# Mutational analysis of a minibinder against a ribose-5-phosphate isomerase domain

The target is a bacterial protein containing a ribose-5-phosphate isomerase C-terminal domain. Its binding site combines exposed strands with a largely nonpolar helical face, and the binder is a 94-residue miniprotein. Every structure and binding outcome described here is computed, not measured.

Target sequence: MILHALEKVASEKGFSVDNYGMYSAEDQCQLTYVQVGILAAVLLNAGAADYVITGCGTGEGAMLACNSFPGVICGHVEDALDAYTFAQINDGNAIAIPFAKGFGWGGELNLEYIFEKLFAEESGQGYPRERAVPEQRNKRILDEVKK

Starting binder sequence: RHIYSIRKNAPPDPRPVSESDLEFVEMVKARAVAREAAEVDDPDAVARWRANVDDFFGALTNKMDRGGVRALRAGGDQAIDDIIRDFEIAFGVR

Predicted complex (target, then binder):
């Protein structure tokens, strides 16, 4: 479900998707939420990934773990509006999705809309557009704080 | 728990994890353990550090997509230093 929606949007953009989560119920090695955070940080800081998509029940644990590392700016995203505004205002490199909330019937469409808007435009271009410069300045300050 | 990575300038790479990829992983593990052993004079702390590093890379190589490891290799010595710093944050060395 999640991987299918992500791969659909990624293929339209020419992006590649790497899956580090559960592939099946037979999977013998599952990552803790701390390991999810360090994996996100390792991939992003090494330049091995341009973006990380993660989540848990509420999404808060995954977001907190990811944001505990330098170089990772993770947003909590429930819908396409969150995805678009986080991408354009905060210019982050990771999101955490609350998979236990509202992803029943129609959840696959919500996920597609999230991923479409997350990657709809080049990140960090501002929202509204006239705010781009102060938002980009704030992003640079945040990058320094997180070192 | 779900985690996916995106590489914006690379096509999907379905090839399995290679022997060279695994050799890189072992080299990173060895550097991480050697750095901890040089900085900490407590064998129990070094043993816990090694166990955590082994657990992480065991989980990673078990679930690894092929492109992710190759991208880590491309990062060079700076990427390895960043990885070790992230381990230090996660597992309480600093």
């Amino acid at each position: 479900m999640i991987l299918h929606a992500l791969e659909k949007v990624a293929s339209e953009k020419g992006f590649s998707v790497d899956n580090y989560g559960m592939y099946s119920a037979e999977d013998q090695c599952q990552l803790t939420y701390v390991q999810v955070g360090i994996l996100a940080a390792v991939l992003l800081n090494a330049g091995a990934a341009d973006y990380v998509i993660t989540g848990c029940g509420t999404g808060e644990g995954a977001m907190l773990a990811c944001n505990s590392f330098p170089g990772v700016i993770c947003g909590h995203v429930e819908d396409a509006l969150d995805a678009y505004t986080f991408a354009q205002i905060n210019d982050g490199n990771a999101i955490a999705i609350p998979f236990a909330k509202g992803f029943g019937w129609g959840g696959e469409l919500n996920l597609e809309y999230i991923f479409e808007k997350l990657f709809a435009e080049e990140s960090g271009q501002g929202y509204p557009r006239e705010r781009a410069v102060p938002e980009q300045r704030n992003k640079r300050i945040l990058d320094e704080v997180k070192k | 728990r779900h985690i996916y990575s995106i590489r914006k300038n690379a096509p999907p790479d379905p090839r399995p994890v290679s022997e060279s990829d695994l050799e890189f992983v072992e080299m990173v593990k060895a550097r991480a353990v050697a750095r901890e052993a040089a900085e900490v004079d407590d064998p129990d702390a070094v043993a816990r550090w090694r166990a955590n590093v082994d657990d992480f890379f065991g989980a990673l190589t078990n679930k690894m997509d092929r492109g992710g490891v190759r991208a880590l290799r491309a990062g060079g010595d700076q990427a390895i230093d960043d990885i070790i710093r992230d381990f230090e944050i996660a597992f309480g060395v600093r």

In the starting model, the binder's first strand lies between target segments S16–G21 and D50–G55 and forms backbone hydrogen bonds with both. The binder's later helices cover the target helix bearing I38, L39 and V42 and reach target F69 and P70. Each round mutates the current lead, the best design so far, and is compared with it.

## Round 1: S5->A

Binder S5, in the first strand, hydrogen-bonds to target D18 through both backbone and side chain. Scored against the starting design, the variant is predicted to bind better and becomes the current lead.

A5 keeps the backbone bond and gains contact with target Y20, while binder H2 loses a backbone bond to target G55. A methyl group beside the aromatic ring may be worth more than a hydroxyl that must shed water to enter the interface.

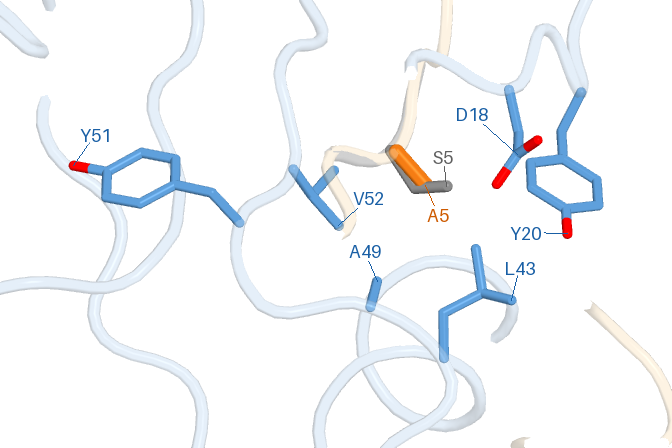
S5->A near target D18 and Y20, with the old side chain in gray, the new one in orange and target residues in blue. These views use one predicted model apiece and draw its polar contacts as dashes; the text counts only contacts that most of the models share.

## Round 2: L60->I

Binder L60 sits in a loop and contacts target Y20. Predicted affinity is maintained, and the lead keeps leucine.

I60 touches target L31 and L39 instead. Exchanging one nonpolar contact for others appears to bring no net benefit.

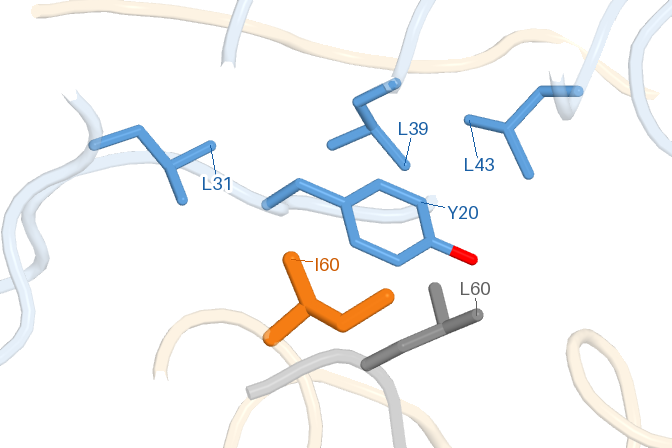
L60->I with target Y20, L31, L39 and L43.

## Round 3: F56->W/L72->A/I89->M

In the binder's second, third and fourth helices respectively, F56 contacts target L39 and V42, L72 contacts target A48, and I89 contacts target F69 and P70. The variant is expected to bind far less strongly and is dropped.

The complex cannot be modelled reliably. Tryptophan may crowd the target helix, alanine may leave a cavity, and methionine is more flexible than isoleucine, but their effects cannot be separated.

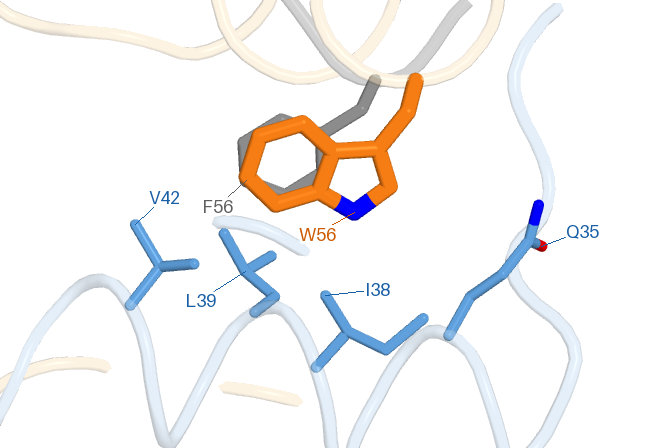
F56->W with target Q35, I38, L39 and V42.

## Round 4: I3->W/D86->G/F91->M

Binder I3 makes backbone bonds to target Y20 and G21 and nestles among Y20, V36, L39, A40 and V52. In the fourth helix, binder D86 touches target A41 and F69 and hydrogen-bonds to N45, while binder F91 meets target I38. Predicted affinity falls relative to the current lead, which is retained.

The variant's placement is uncertain. Tryptophan may be too large for the pocket around position 3, and glycine removes a side chain while tending to weaken a helix. No single mutation can be held responsible.

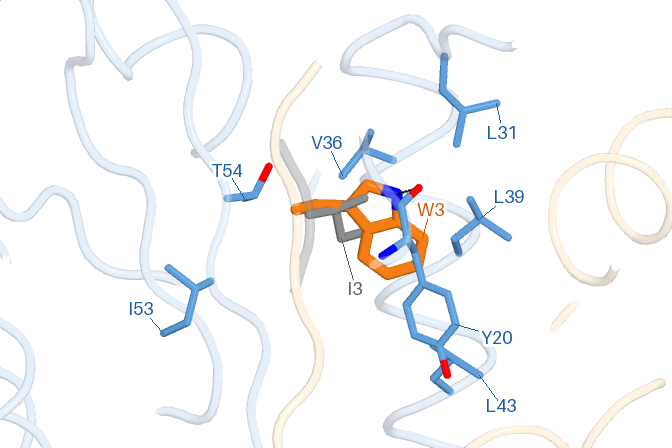
I3->W with target Y20, V36, L39 and neighboring residues.

## Round 5: N62->L

Binder N62, in the third helix, only grazes target Y23. The modelled variant seems to bind about as strongly as the current lead and is not kept.

L62 reaches target C29, but this contact is probably too peripheral to matter.

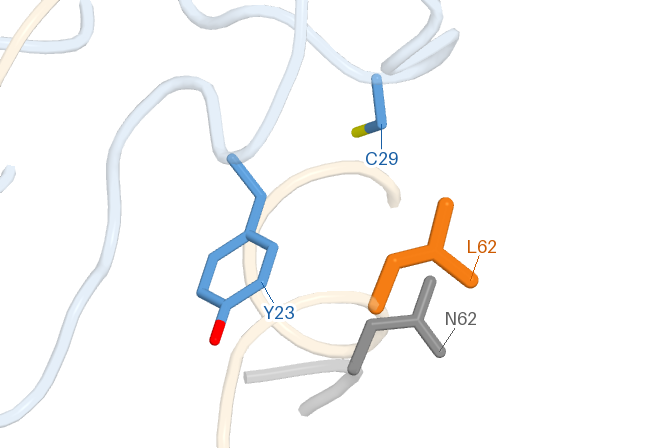
N62->L with target Y23 and C29.

## Round 6: Y4->L/R7->Y/D82->I

Binder Y4 lies against target I2, L3, L6, N19 and I53, with a backbone bond to I53. Binder R7 pairs with the backbone of target S16, touches A48 and forms a salt bridge with D18, while binder D82 in the fourth helix touches target N45. According to the prediction, the variant binds far worse, so the lead stands.

No dependable model of the complex emerges. The mutations shrink a well-surrounded aromatic, remove the charge needed for the salt bridge and make a polar helix position hydrophobic. Any of these could contribute.

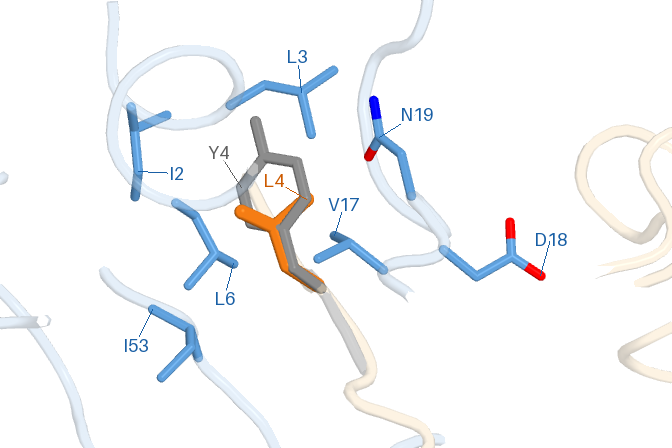
Y4->L with target I2, L3, L6, N19 and I53.

## Round 7: A90->S

Binder A90, in the fourth helix, contacts target I38 and F69. Its replacement is judged to worsen predicted binding, and alanine stays.

S90 retains I38 but loses F69. A hydroxyl is probably a poor match for these nonpolar neighbors, and serine also favors a helix less than alanine does.

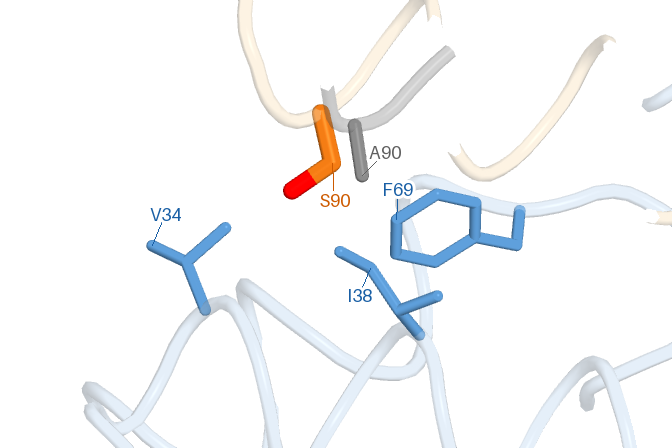
A90->S with target V34, I38 and F69.

## Round 8: A79->D

Binder A79, also in the fourth helix, rests against target A46. Computed affinity worsens sharply, and the mutation is discarded.

The variant cannot be placed on the target with confidence. Aspartate likely forces a larger, charged group into a close alanine-to-alanine contact, where it would lose water without gaining a partner.

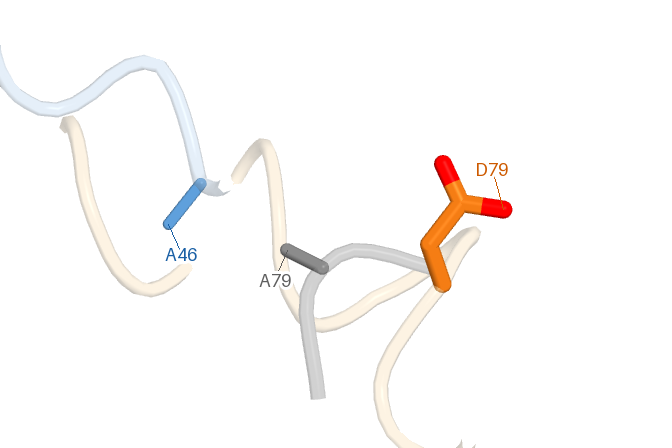
A79->D beside target A46, with the variant laid onto the earlier design's pose.

## Round 9: L60->F/G68->A/F91->Y

Binder L60 contacts target Y20, binder G68 in the third helix lies just within reach of target A48, and binder F91 contacts target I38. The variant is predicted to bind more strongly, and all three mutations enter the current lead.

F60 spans target Y20, L39 and L43, A68 lightly brushes target Y20 and A48, and Y91 keeps I38. New hydrogen bonds link binder D55 to target Q35 and binder R85 to the backbone of target K147. Those bonds, altered packing or a steadier helix with alanine could explain the gain, but this round cannot apportion it.

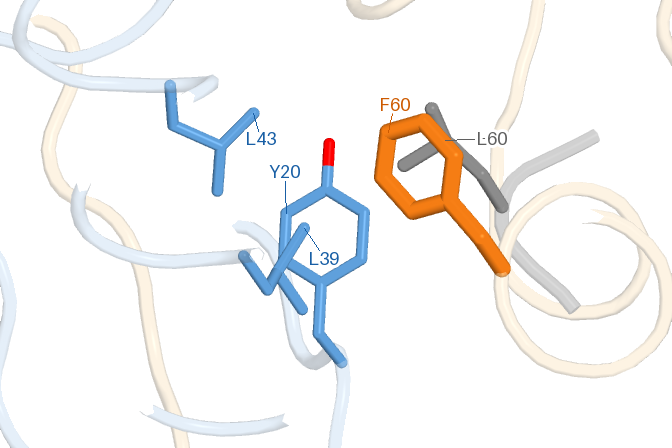
L60->F with target Y20, L39 and L43.

## Round 10: D65->L

Binder D65, in the third helix, sits close to target D18, which is also negatively charged. Predicted affinity rises, and L65 is carried forward.

Leucine makes no persistent target contact, so relief of charge repulsion is the likely benefit. The helices also appear to resettle. Binder F60 and M64 gain target L31 and binder I83 gains target I38, while binder K63 loses target Y20 and binder A71 loses target A48.

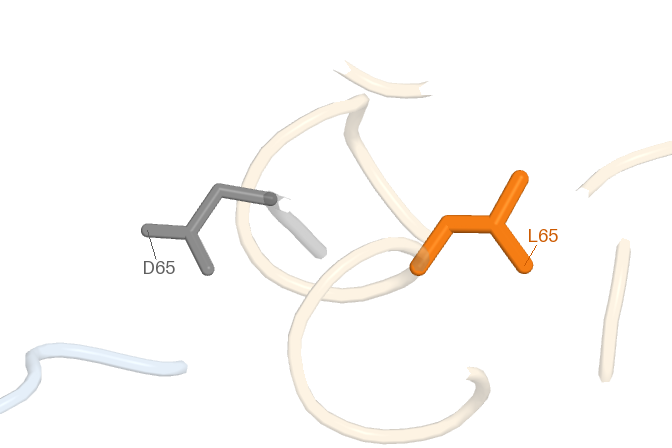
D65->L with the old binder laid onto the new pose and no target residue close enough to be drawn.

## Round 11: E36->Y

Binder E36, in the first helix, has no lasting contact with the target. The modelled variant seems to bind much less strongly than the current lead and is rejected.

Y36 does not engage the target either, yet binder I83, D86 and Y91 all lose target I38. The mutation may disturb the binder's own fold and shift the fourth helix, although the contacts do not reveal how.

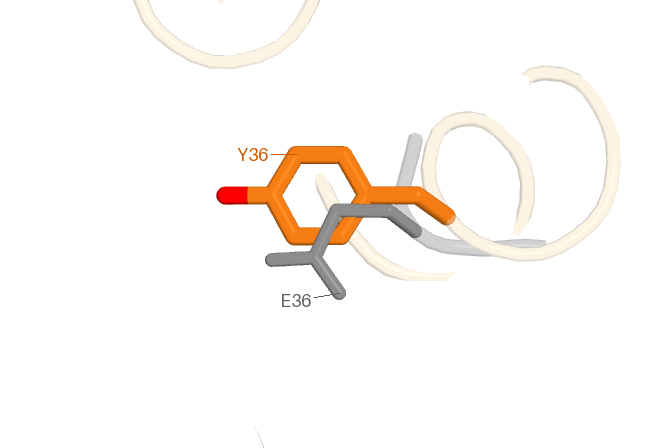
E36->Y, with no target residue close enough to be drawn.

## Round 12: Y4->W

Binder Y4 occupies the strand position facing target I2, L3, L6, N19 and I53. According to the prediction, the variant binds no differently, and tyrosine remains.

W4 keeps the backbone bond to target I53, adds V17 and F99 and hydrogen-bonds to N19. It loses L3, however, and binder H2 loses target I2. The site seems to accommodate a larger aromatic, with gains and losses balancing.

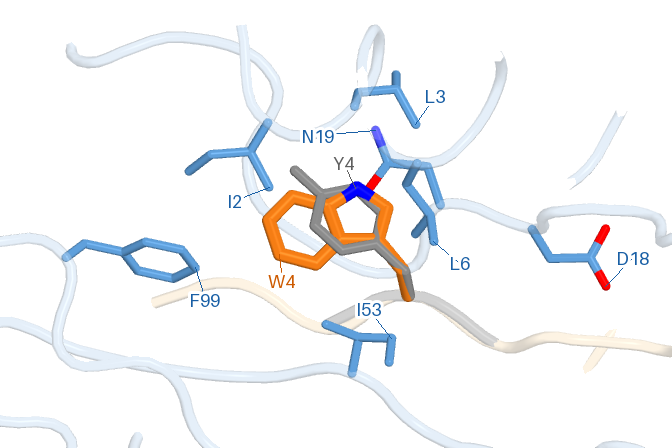
Y4->W with target I2, L3, L6, N19, I53 and F99.

## Round 13: R85->K

Binder R85, in the fourth helix, lies against target P70. Predicted binding is judged equivalent, leaving the lead unchanged.

K85 preserves that contact, suggesting that either long, basic side chain serves here.

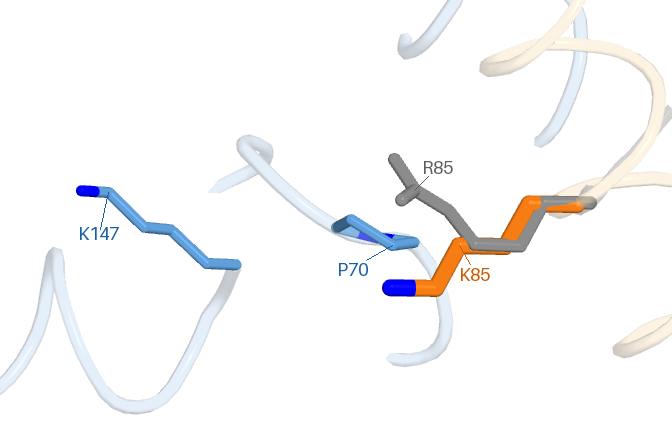
R85->K with target P70 and K147.

## Round 14: R1->F

Binder R1, at the N-terminus, touches target L31, Y33 and V36 and hydrogen-bonds to the L31 backbone. Computed affinity worsens, and arginine is kept.

F1 contacts target T32, Y33, V36, C56 and A62 but loses the hydrogen bond. Binder H2 regains its backbone bond to target G55, and binder Y4 and Y91 gain target V17 and V34 respectively, while binder I3 loses target V36. The ring may compete with I3 for space, although the contacts do not clearly account for the decline.

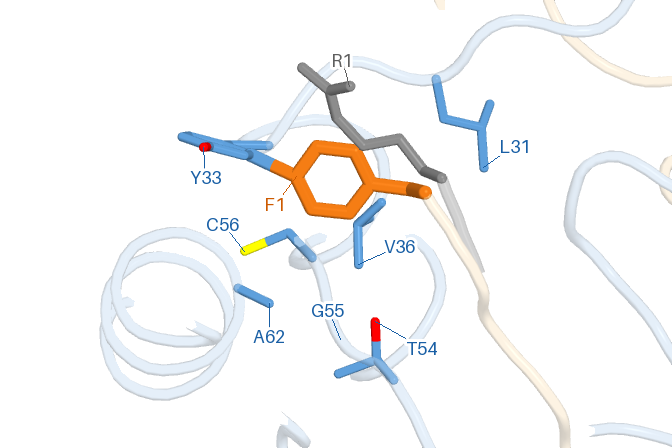
R1->F with target L31, Y33, V36, C56 and A62.

## Round 15: F60->L

Binder F60 now contacts target L31, and this mutation restores the starting leucine. The variant is expected to bind more strongly and becomes the current lead.

L60 only skims target L31 and L39, but binder M64 gains target L39, binder K63 recovers target Y20 and binder I6 gains target I53. The smaller side chain may let its neighbors settle closer. This suggests that the round 9 gain owed more to G68->A or F91->Y, although D65->L has since changed the context.

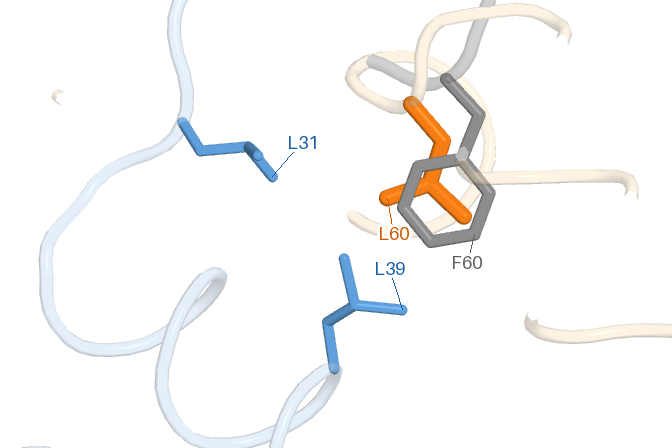
F60->L with target L31 and L39.

## Round 16: A10->L

Binder A10, in the loop after the first strand, makes marginal contact with target S16. Predicted affinity stays level, and the mutation is not adopted.

L10 reaches target A48, but a small contact from a presumably mobile loop appears to add little.

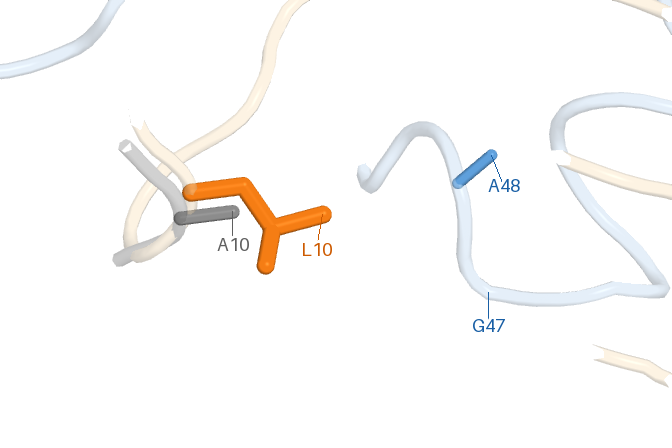
A10->L with target G47 and A48.

## Round 17: R1->E

In the current lead, binder R1 contacts only target Y33. The modelled variant seems to bind about as strongly, so R1 remains.

E1 keeps Y33 and adds target C56. With the charge reversed at no predicted cost, neither a positive charge nor arginine itself appears essential here, even though phenylalanine fared worse.

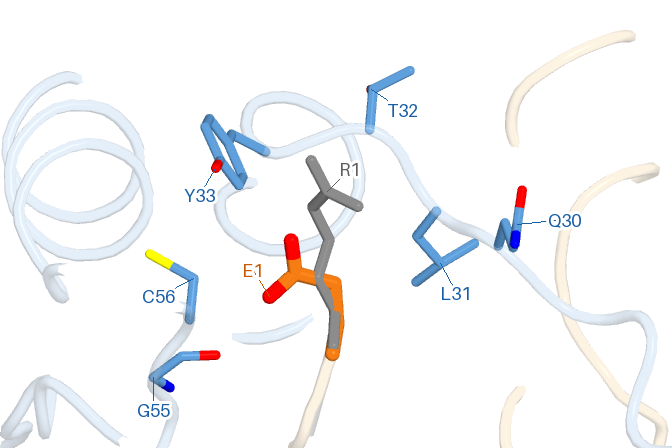
R1->E with target L31, Y33, G55 and C56.

## Final design

The best design is the lead from round 15, which carries S5->A/D65->L/G68->A/F91->Y. It is predicted to bind far better than the starting design, and its interface is modelled with confidence.

Final binder sequence: RHIYAIRKNAPPDPRPVSESDLEFVEMVKARAVAREAAEVDDPDAVARWRANVDDFFGALTNKMLRGAVRALRAGGDQAIDDIIRDFEIAYGVR

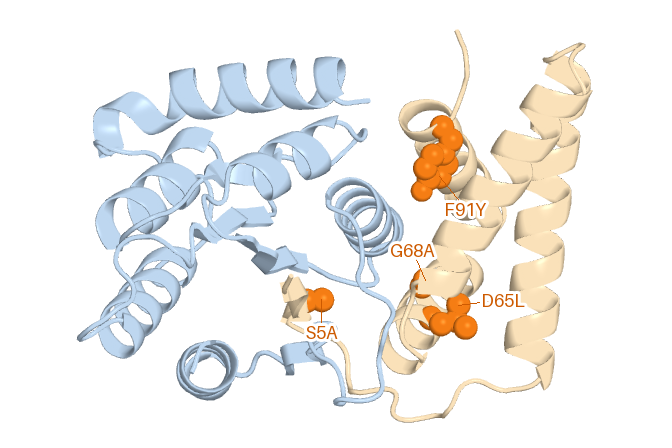
The final complex, with the target in pale blue, the binder in pale orange and side chains that differ from the start as orange spheres.

## What the predictions favor

The predictions favor a binder strand that pairs with target backbone on both sides. Binder I3 and I6 supply branched hydrophobic side chains, position 4 takes a large aromatic, alanine is preferred to serine at position 5, and R7 forms a salt bridge with target D18. Evidence for I3, I6 and R7 comes mainly from their contacts, since none was mutated alone.

The helices supply mostly nonpolar cover. Binder F56, I83, F87 and Y91 surround target I38, binder M64 meets target Y20, L31 and L39, binder A71 and L72 meet target V42, and binder I89 and A90 meet target F69. Alanine is favored at 79 and 90, and a medium aliphatic side chain at 60. A68 and Y91 are supported only as part of a combined mutation.

The models argue against an acidic residue near target D18 at position 65, aspartate at 79, serine at 90 and phenylalanine at 1 or, in the later lead, at 60. They also disfavor tyrosine at 36, despite its lack of target contact. Extra hydrophobic contacts at peripheral positions 10 and 62 bring no predicted gain.